User: The target is a variant SH3 domain-containing protein from Pseudomonadota, possibly just one domain of it: MLYRFPAHTYAMAMEAYSRPYETPIEVDQGEVIQPLTDGSMQTDFMGWTWCIANDGRAGWVPNAWCEPCADGWKLMRDYSALEHSVRRGDRLRLIFSESGFVFCEAESGEQAWLPDAVLALDSNVQGM

The starting design is a 72-residue minibinder: GLSEEQKEHLRYMILSVLREKIANAKSPEEFEIYYRMYEQLPTRDVEEIAKILKKLDSGEITLEEAREILAQ

Structure prediction before any mutation:
């Protein structure tokens, strides 16, 4: 489920996290991609599906951001699967979350994803 | 099968689902089963945990059947 954070919502990374992919899937709105939905790995109930774009890049894509079409799944908005790599204590501005992952801005200005579990809101961390 | 990188991402997807299920558990048995899965997540095959979750969500298995699988 998509949730948009209020403006100026900040969080701290509570653990180190390294992005799992060097060149993740990145697709523009309207682009058609191919979902991998074979019986060995069905993750759609979790809100994400492993997909492959025409340029061969692959990654997890939010189901809710796609619409089925004749040739695969069409992105209804621009999407990048890029994730941050962070150290414990790094601070991020939260933008929105989708199905357990948070899209957020690092101090560098880079925008990418992190798992919800990596982050704690500044108000929750203040008592540490 | 999934690559190790895909499995790591899957682990965080599963963690998010389990936190929600535990928080919204409607019975002691439901709480126990999802909490057991949460406890096993670091050491059990992440794809196996995902399959158990899917089967519980679809009703293919019962909580007791899940307990039996998790005891293995």
């Amino acid at each position: 489920m998509l949730y948009r954070f209020p403006a100026h919502t900040y969080a701290m990374a509570m653990e180190a996290y390294s992005r799992p992919y060097e060149t993740p899937i990145e697709v523009d709105q309207g682009e058609v991609i191919q979902p991998l939905t074979d019986g060995s790995m069905q993750t759609d109930f979790m809100g994400w599906t492993w997909c492959i774009a025409n340029d061969g890049r692959a990654g997890w894509v939010p189901n809710a951001w796609c619409e089925p079409c004749a040739d695969g799944w069409k992105l209804m908005r621009d999407y990048s699967a890029l994730e941050h790599s962070v150290r414990r204590g790094d601070r991020l501005r939260l933008i929105f979350s989708e199905s357990g992952f948070v899209f957020c801005e690092a101090e560098s200005g880079e925008q990418a994803w992190l798992p919800d579990a990596v982050l704690a809101l500044d108000s929750n961390v203040q008592g540490m | 099968g999934l690559s190790e990188e895909q499995k790591e991402h899957l682990r965080y997807m599963i963690l998010s689902v389990l936190r929600e299920k535990i928080a919204n558990a409607k019975s002691p048995e439901e709480f126990e089963i999802y909490y057991r899965m949460y406890e096993q997540l670091p050491t059990r095959d992440v794809e196996e945990i995902a399959k158990i979750l899917k089967k519980l969500d679809s009703g293919e298995i019962t909580l007791e059947e899940a307990r039996e699988i998790l005891a293995q």

How does it sit on the target?

Expert: Mostly on its first helix. The binder's His9 and Met13 lie against the target's Trp60, and Met13 also reaches Trp48 and Phe101. Binder residues Leu10, Ile14 and Val17 cover the target's Met46, while Leu53 and Lys54 in the third helix rest on the target's Phe45. All structures and binding effects here are computed, and none of these binders has been made or tested.

User: What happens if the binder's Tyr12 goes to Trp?

Expert: Tyr12 hydrogen-bonds to the target's Glu15 and lies against Tyr17, Pro115 and Ala117. The substitution is expected to reduce affinity. No reliable pose emerges; the larger ring may fit poorly, and it lacks tyrosine's hydroxyl.

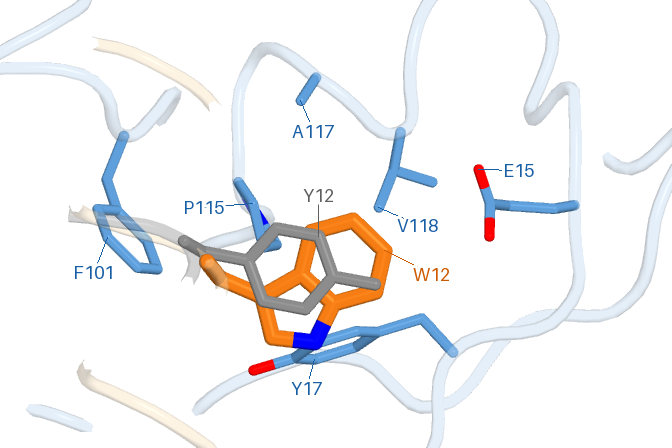
Tyr12 to Trp near the target's Glu15, Tyr17 and Pro115, with the old side chain gray, the new one orange and target residues blue. These views use one predicted model apiece and draw its polar contacts as dashes; only those that persist from model to model count as bonds in the text.

User: And Leu2 to Met?

Expert: Leu2, in the loop before the first helix, only grazes the target's Met41. Predicted binding is greatly reduced. The mutant cannot be placed with confidence, and so faint an original contact does not explain why.

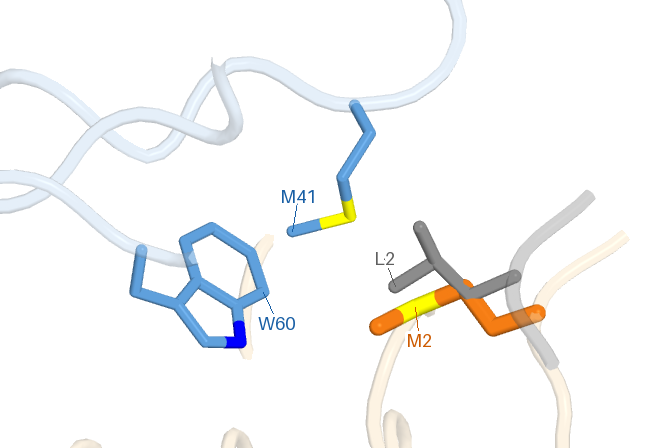
Leu2 to Met, laid onto the earlier pose beside the target's Met41 and Trp60.

User: What about Gln6 to Phe, in the first helix?

Expert: Gln6 rests on the target's Trp50 and has a backbone hydrogen bond with Tyr21. Phe is predicted to be very damaging. The pose becomes uncertain, perhaps because a rigid ring cannot fit where the slimmer glutamine does.

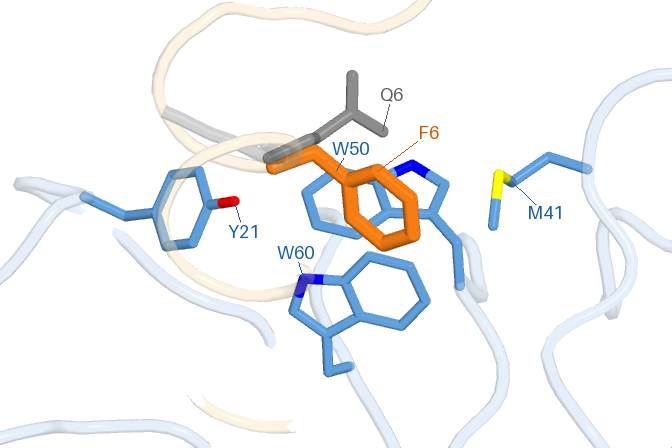
Gln6 to Phe, overlaid on the earlier pose among the target's Tyr21, Trp50 and Trp60.

User: In the third helix, how does Ala50 to Val fare?

Expert: Ala50 brushes the target's Met41, Phe45 and Met46. Val is computed to be unfavorable, and gives no dependable pose. Its branched side chain may crowd the site, and it suits a helix less well than alanine.

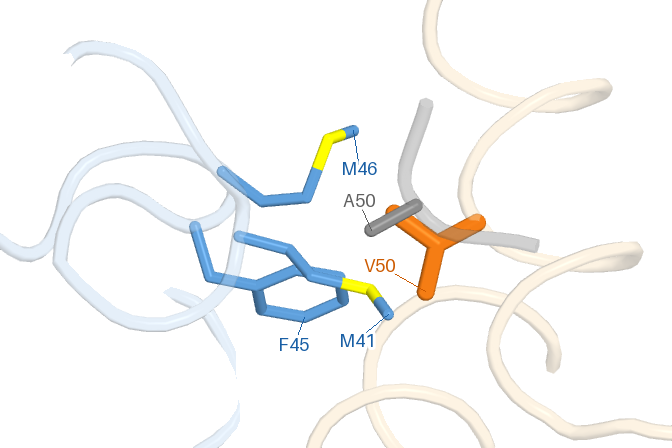
Ala50 to Val by the target's Met41, Phe45 and Met46.

User: And Glu47 to Asp, in the same helix?

Expert: Glu47 makes only marginal contact with the target's Met41. Asp is expected to hurt, and the placement is unreliable. The contacts offer no explanation, though aspartate is the poorer helix former.

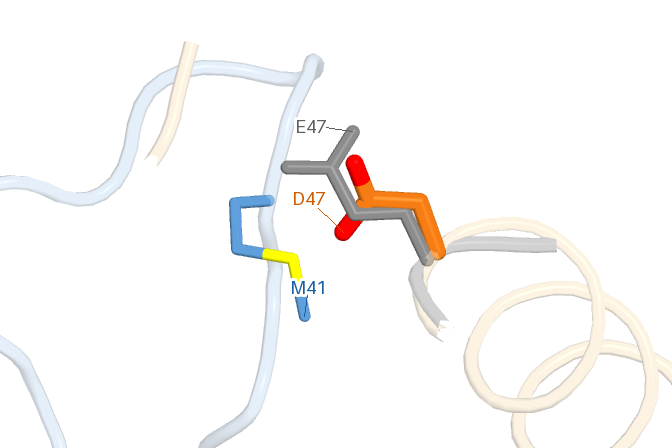
Glu47 to Asp, superimposed on the earlier pose next to the target's Met41.

User: What does Leu2 to Phe do?

Expert: Leu2 still just skims the target's Met41. Phe is expected to enhance affinity, so this mutant becomes the best design so far. The ring settles against both Met41 and Trp60, probably covering nonpolar surface that leucine leaves exposed.

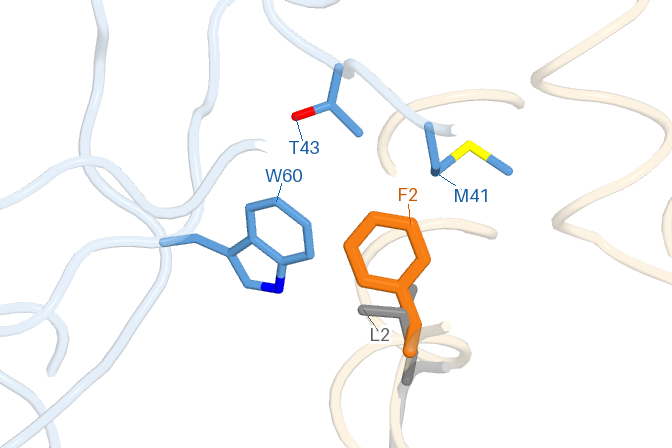
Leu2 to Phe with the target's Met41, Thr43 and Trp60.

User: With Phe2 in place, what about His9 to Gln?

Expert: His9 sits among the target's Pro20, Tyr21, Trp60 and Phe101, and both touches and hydrogen-bonds to Glu83. Gln is computed to be highly unfavorable, with no trustworthy pose. It can form hydrogen bonds, but presumably cannot replace a flat ring among these aromatic residues.

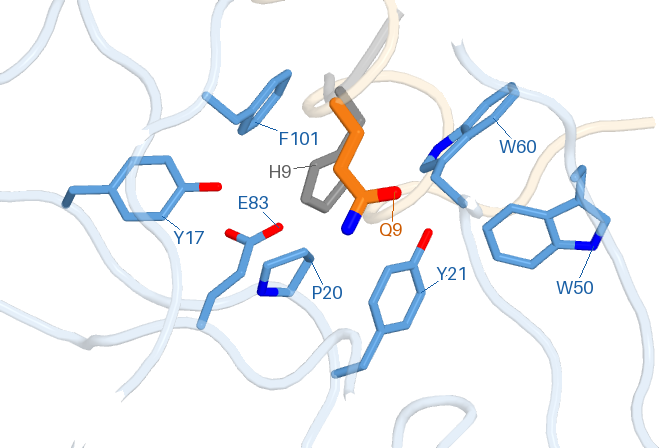
His9 to Gln, laid onto the earlier pose near the target's Tyr21, Trp60 and Glu83.

User: And Arg19 to Gln, further along the helix?

Expert: In the best design so far, Arg19 forms a salt bridge with the target's Asp116 and leans on Ala117. The substitution is expected to reduce affinity sharply. No clear pose is found, plausibly because neutral glutamine cannot keep the charge pairing.

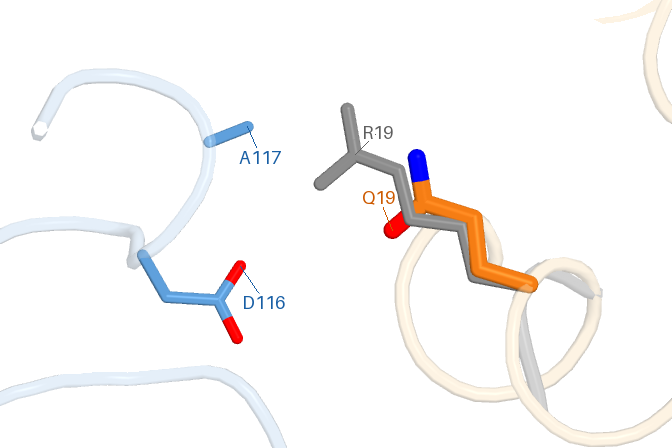
Arg19 to Gln, overlaid on the earlier pose by the target's Asp116 and Ala117.

User: How about Ser16 to His?

Expert: Ser16 hardly reaches the target's Ser99, Gly100 and Asp116. His is predicted to be advantageous and joins Phe2 in the best design so far. It lies against Ser99 and Gly100, where the lack of a glycine side chain likely leaves room for a ring.

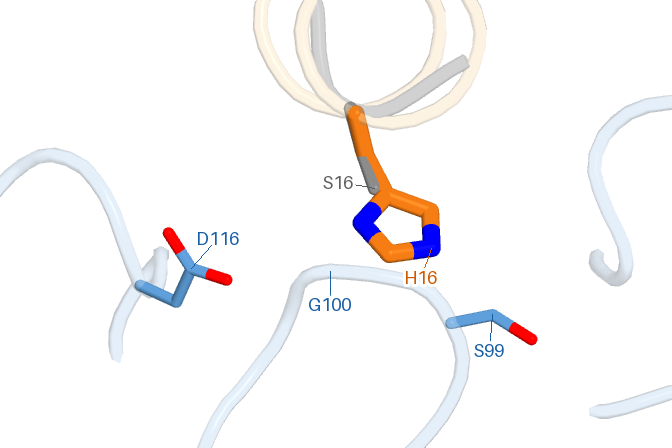
Ser16 to His beside the target's Ser99, Gly100 and Asp116.

User: On that design, what does Gln6 to Ser do?

Expert: Gln6 now contacts the target's Trp50 and Trp60. With Ser, predicted binding is much reduced and the pose is in doubt. Serine is probably too short to cover the tryptophans, so this position seems sensitive to too little bulk as well as too much.

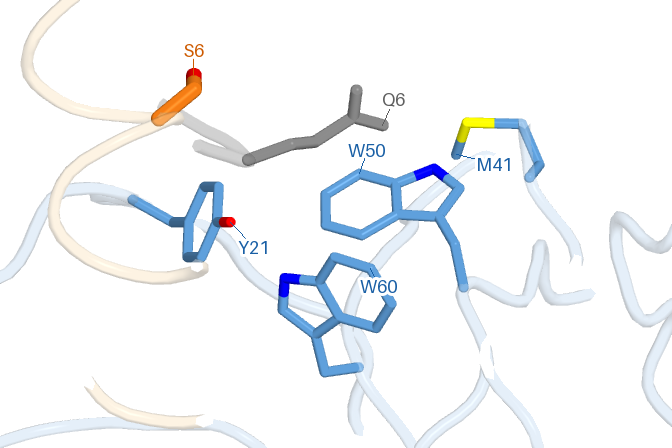
Gln6 to Ser, superimposed on the earlier pose near the target's Trp50 and Trp60.

User: And Tyr12 to Met?

Expert: Tyr12 bonds to the target's Glu15 and nestles against Tyr17, Phe101, Pro115 and Ala117. Met is expected to hurt badly. It keeps only Pro115, while the binder's Arg19 loses its salt bridge to Asp116 and Lys54 leaves the target's Gln42. A flexible chain apparently replaces neither the ring nor its hydroxyl.

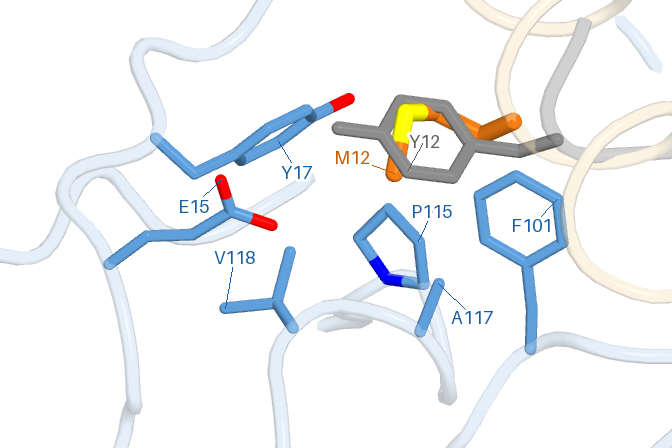
Tyr12 to Met amid the target's Glu15, Tyr17, Phe101 and Pro115.

User: What about reversing a charge, Glu8 to Lys?

Expert: Glu8 has only a glancing contact with the target's Pro20. Lys is predicted to be severely damaging. It does reach the target's Tyr17 and hydrogen-bond to the backbone of Ser18, and the binder's Ala50, Lys51 and Lys54 gain contact with Met41. But Phe2 loses the target's Trp60, and Gln6 loses both Trp50 and Trp60. The binder seems to shift, giving up more valuable contacts than it gains.

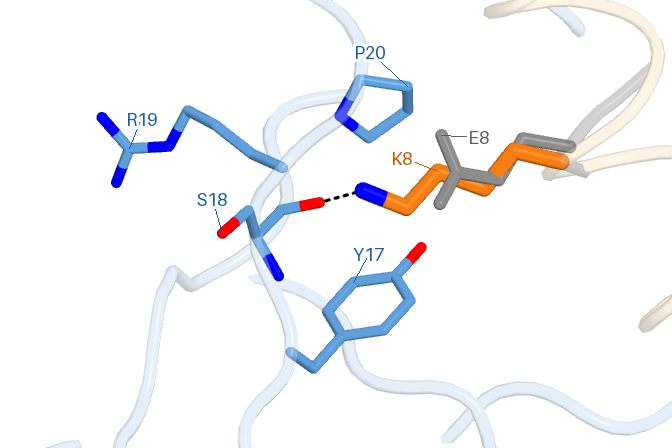
Glu8 to Lys alongside the target's Tyr17, Ser18 and Pro20.

User: How does His9 to Gln fare now that His16 is present?

Expert: His9 still hydrogen-bonds to the target's Glu83 and touches Pro20, Trp60 and Phe101. Predicted binding is again greatly reduced, with no reliable pose. His16 apparently cannot make up for losing this ring.

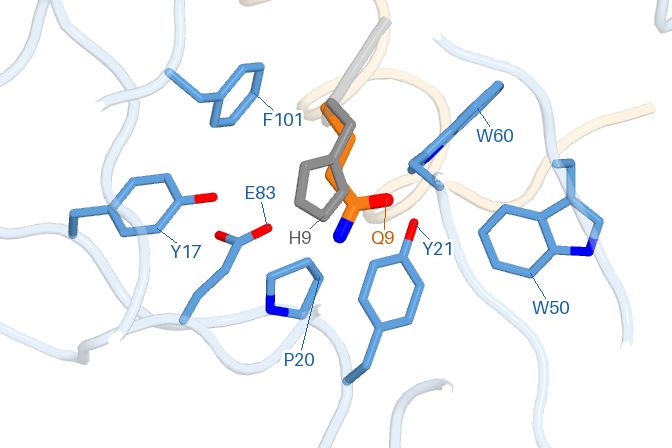
His9 to Gln, laid onto the earlier pose with the target's Pro20, Trp60, Glu83 and Phe101.

User: And Tyr12 to Phe?

Expert: That removes just the hydroxyl from a residue that bonds to the target's Glu15 and lies on Tyr17, Phe101, Pro115 and Ala117. It is computed to be strongly unfavorable, and the pose is uncertain. Along with Trp and Met, this suggests that the hydroxyl matters and nonpolar bulk alone is not enough.

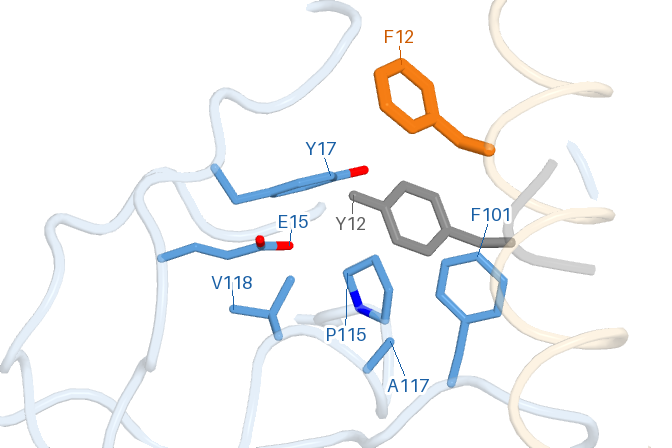
Tyr12 to Phe near the target's Glu15, Tyr17 and Ala117.

User: What about Phe2 to Val?

Expert: In the best design so far, Phe2 spreads over the target's Ser40, Met41, Thr43 and Trp60. Val is expected to reduce affinity a great deal. The mutant has no convincing placement, likely because valine is too small to span this patch.

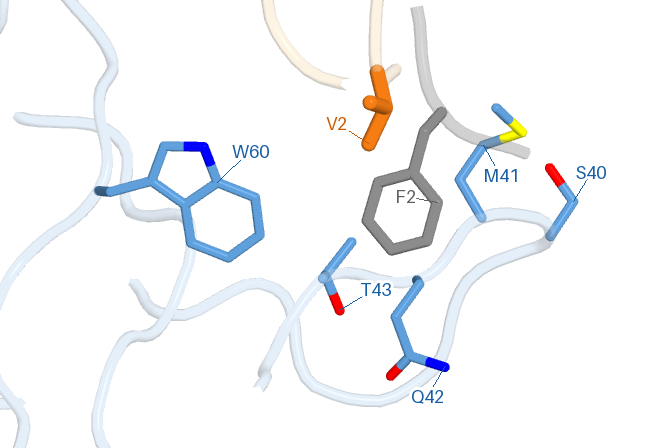
Phe2 to Val by the target's Ser40, Met41, Thr43 and Trp60.

User: And Gln6 to Val?

Expert: Gln6 lies on the target's Trp50 and Trp60. Val is predicted to be damaging. It touches both tryptophans, but the binder's Phe2 loses Trp60 and Lys54 loses a hydrogen bond to the target's Gln42. Its short, branched shape may seat the helix differently.

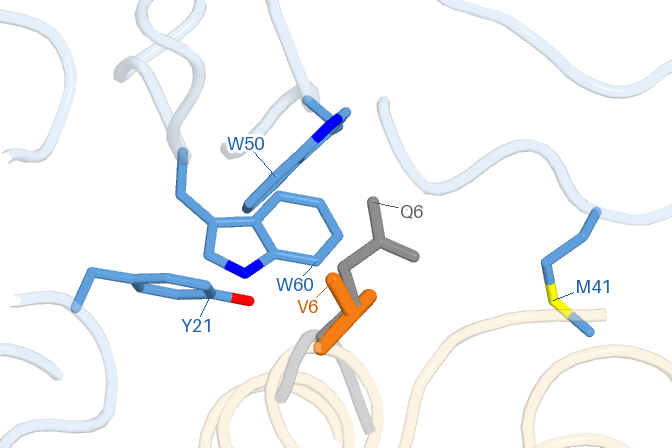
Gln6 to Val against the target's Trp50 and Trp60.

User: What does Phe2 to Tyr do?

Expert: It adds a hydroxyl to the ring that covers the target's Ser40, Met41, Thr43 and Trp60. That is computed to be unfavorable. Tyr2 rests on the target's Gln42 instead. The binder's Gln6 trades Trp50 and Trp60 for Tyr21, and Glu5 loses its packing against Tyr21. The hydroxyl may be hard to bury, pushing the ring elsewhere.

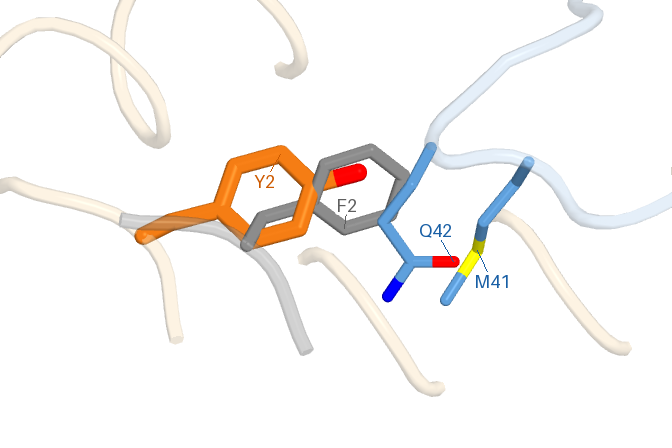
Phe2 to Tyr near the target's Met41 and Gln42, with the old binder laid onto the new pose.

User: How about Glu5 to Gly?

Expert: Glu5 lies against the target's Pro20 and Tyr21, with a backbone hydrogen bond to Tyr21. Predicted binding is improved, making this the best design so far. Gly5 scarcely touches either residue, but the binder's Ser3 gains a hydrogen bond to Tyr21 and Gln6 a backbone one, while Lys54 loses its bond to the target's Gln42. Removing the side chain may let the start of the helix settle around Tyr21.

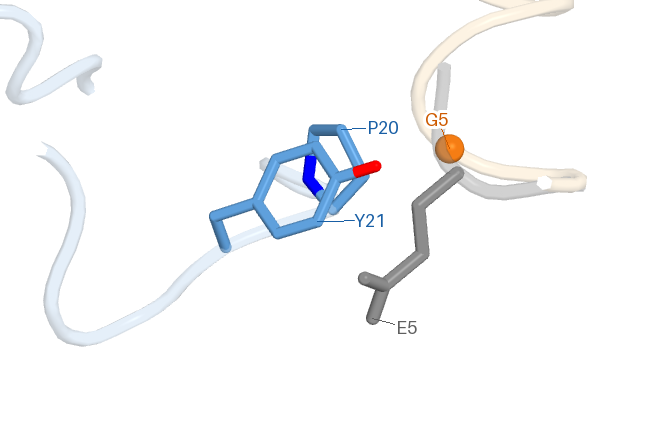
Glu5 to Gly next to the target's Pro20 and Tyr21.

User: And His9 to Gln with Gly5 in place?

Expert: Here His9 hydrogen-bonds to the target's Tyr17, Trp60 and Glu83, with Pro20, Tyr21 and Phe101 also around it. Gln is expected to hurt severely, once more leaving no dependable pose. Histidine's combination of a ring and polar nitrogens seems hard to replace.

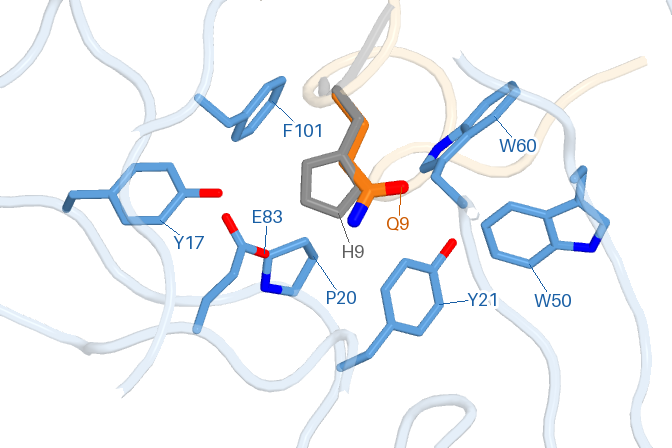
His9 to Gln, overlaid on the earlier pose among the target's Tyr17, Trp60 and Glu83.

User: Which design is best overall?

Expert: The one combining Leu2 to Phe, Ser16 to His and Glu5 to Gly. Its predicted binding is greatly improved over the start, and its interface is modelled with confidence: GFSEGQKEHLRYMILHVLREKIANAKSPEEFEIYYRMYEQLPTRDVEEIAKILKKLDSGEITLEEAREILAQ

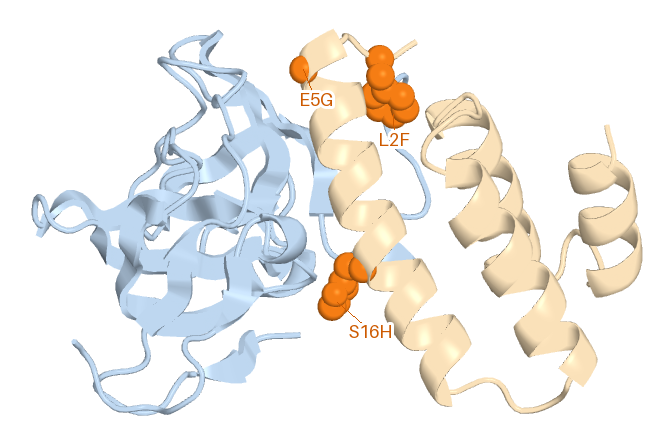
The final complex, with the target pale blue, the binder pale orange and the side chains that differ from the start as orange spheres.

User: So what does this target want from a binder?

Expert: The predictions favor a helix laid across the aromatic patch around the target's Trp60. On the binder, they favor His9 pairing with the target's Glu83, Gln6 over Trp50 and Trp60, and Tyr12 against Tyr17 and Pro115. Tyr12's hydroxyl appears important, although its bond to Glu15 is not seen in the final model. Binder residues Leu10, Met13, Ile14 and Val17 supply nonpolar cover for the target's Met46, and Leu53 and Lys54 rest on Phe45, but none of these is varied here.

Around that core, the predictions favor a plain aromatic ring at binder position 2 for the target's Met41 and Trp60, glycine at 5 beside Tyr21, and histidine at 16 over Ser99 and Gly100. They also favor keeping Arg19, whose salt bridge to the target's Asp116 appears only in earlier models. They disfavor Met, Val or Tyr at position 2, the replacements tried at 6, 9 and 12, and Lys8, Asp47 or Val50. Above all, they argue against gaining contacts at the edge by lifting the binder off the target's tryptophans.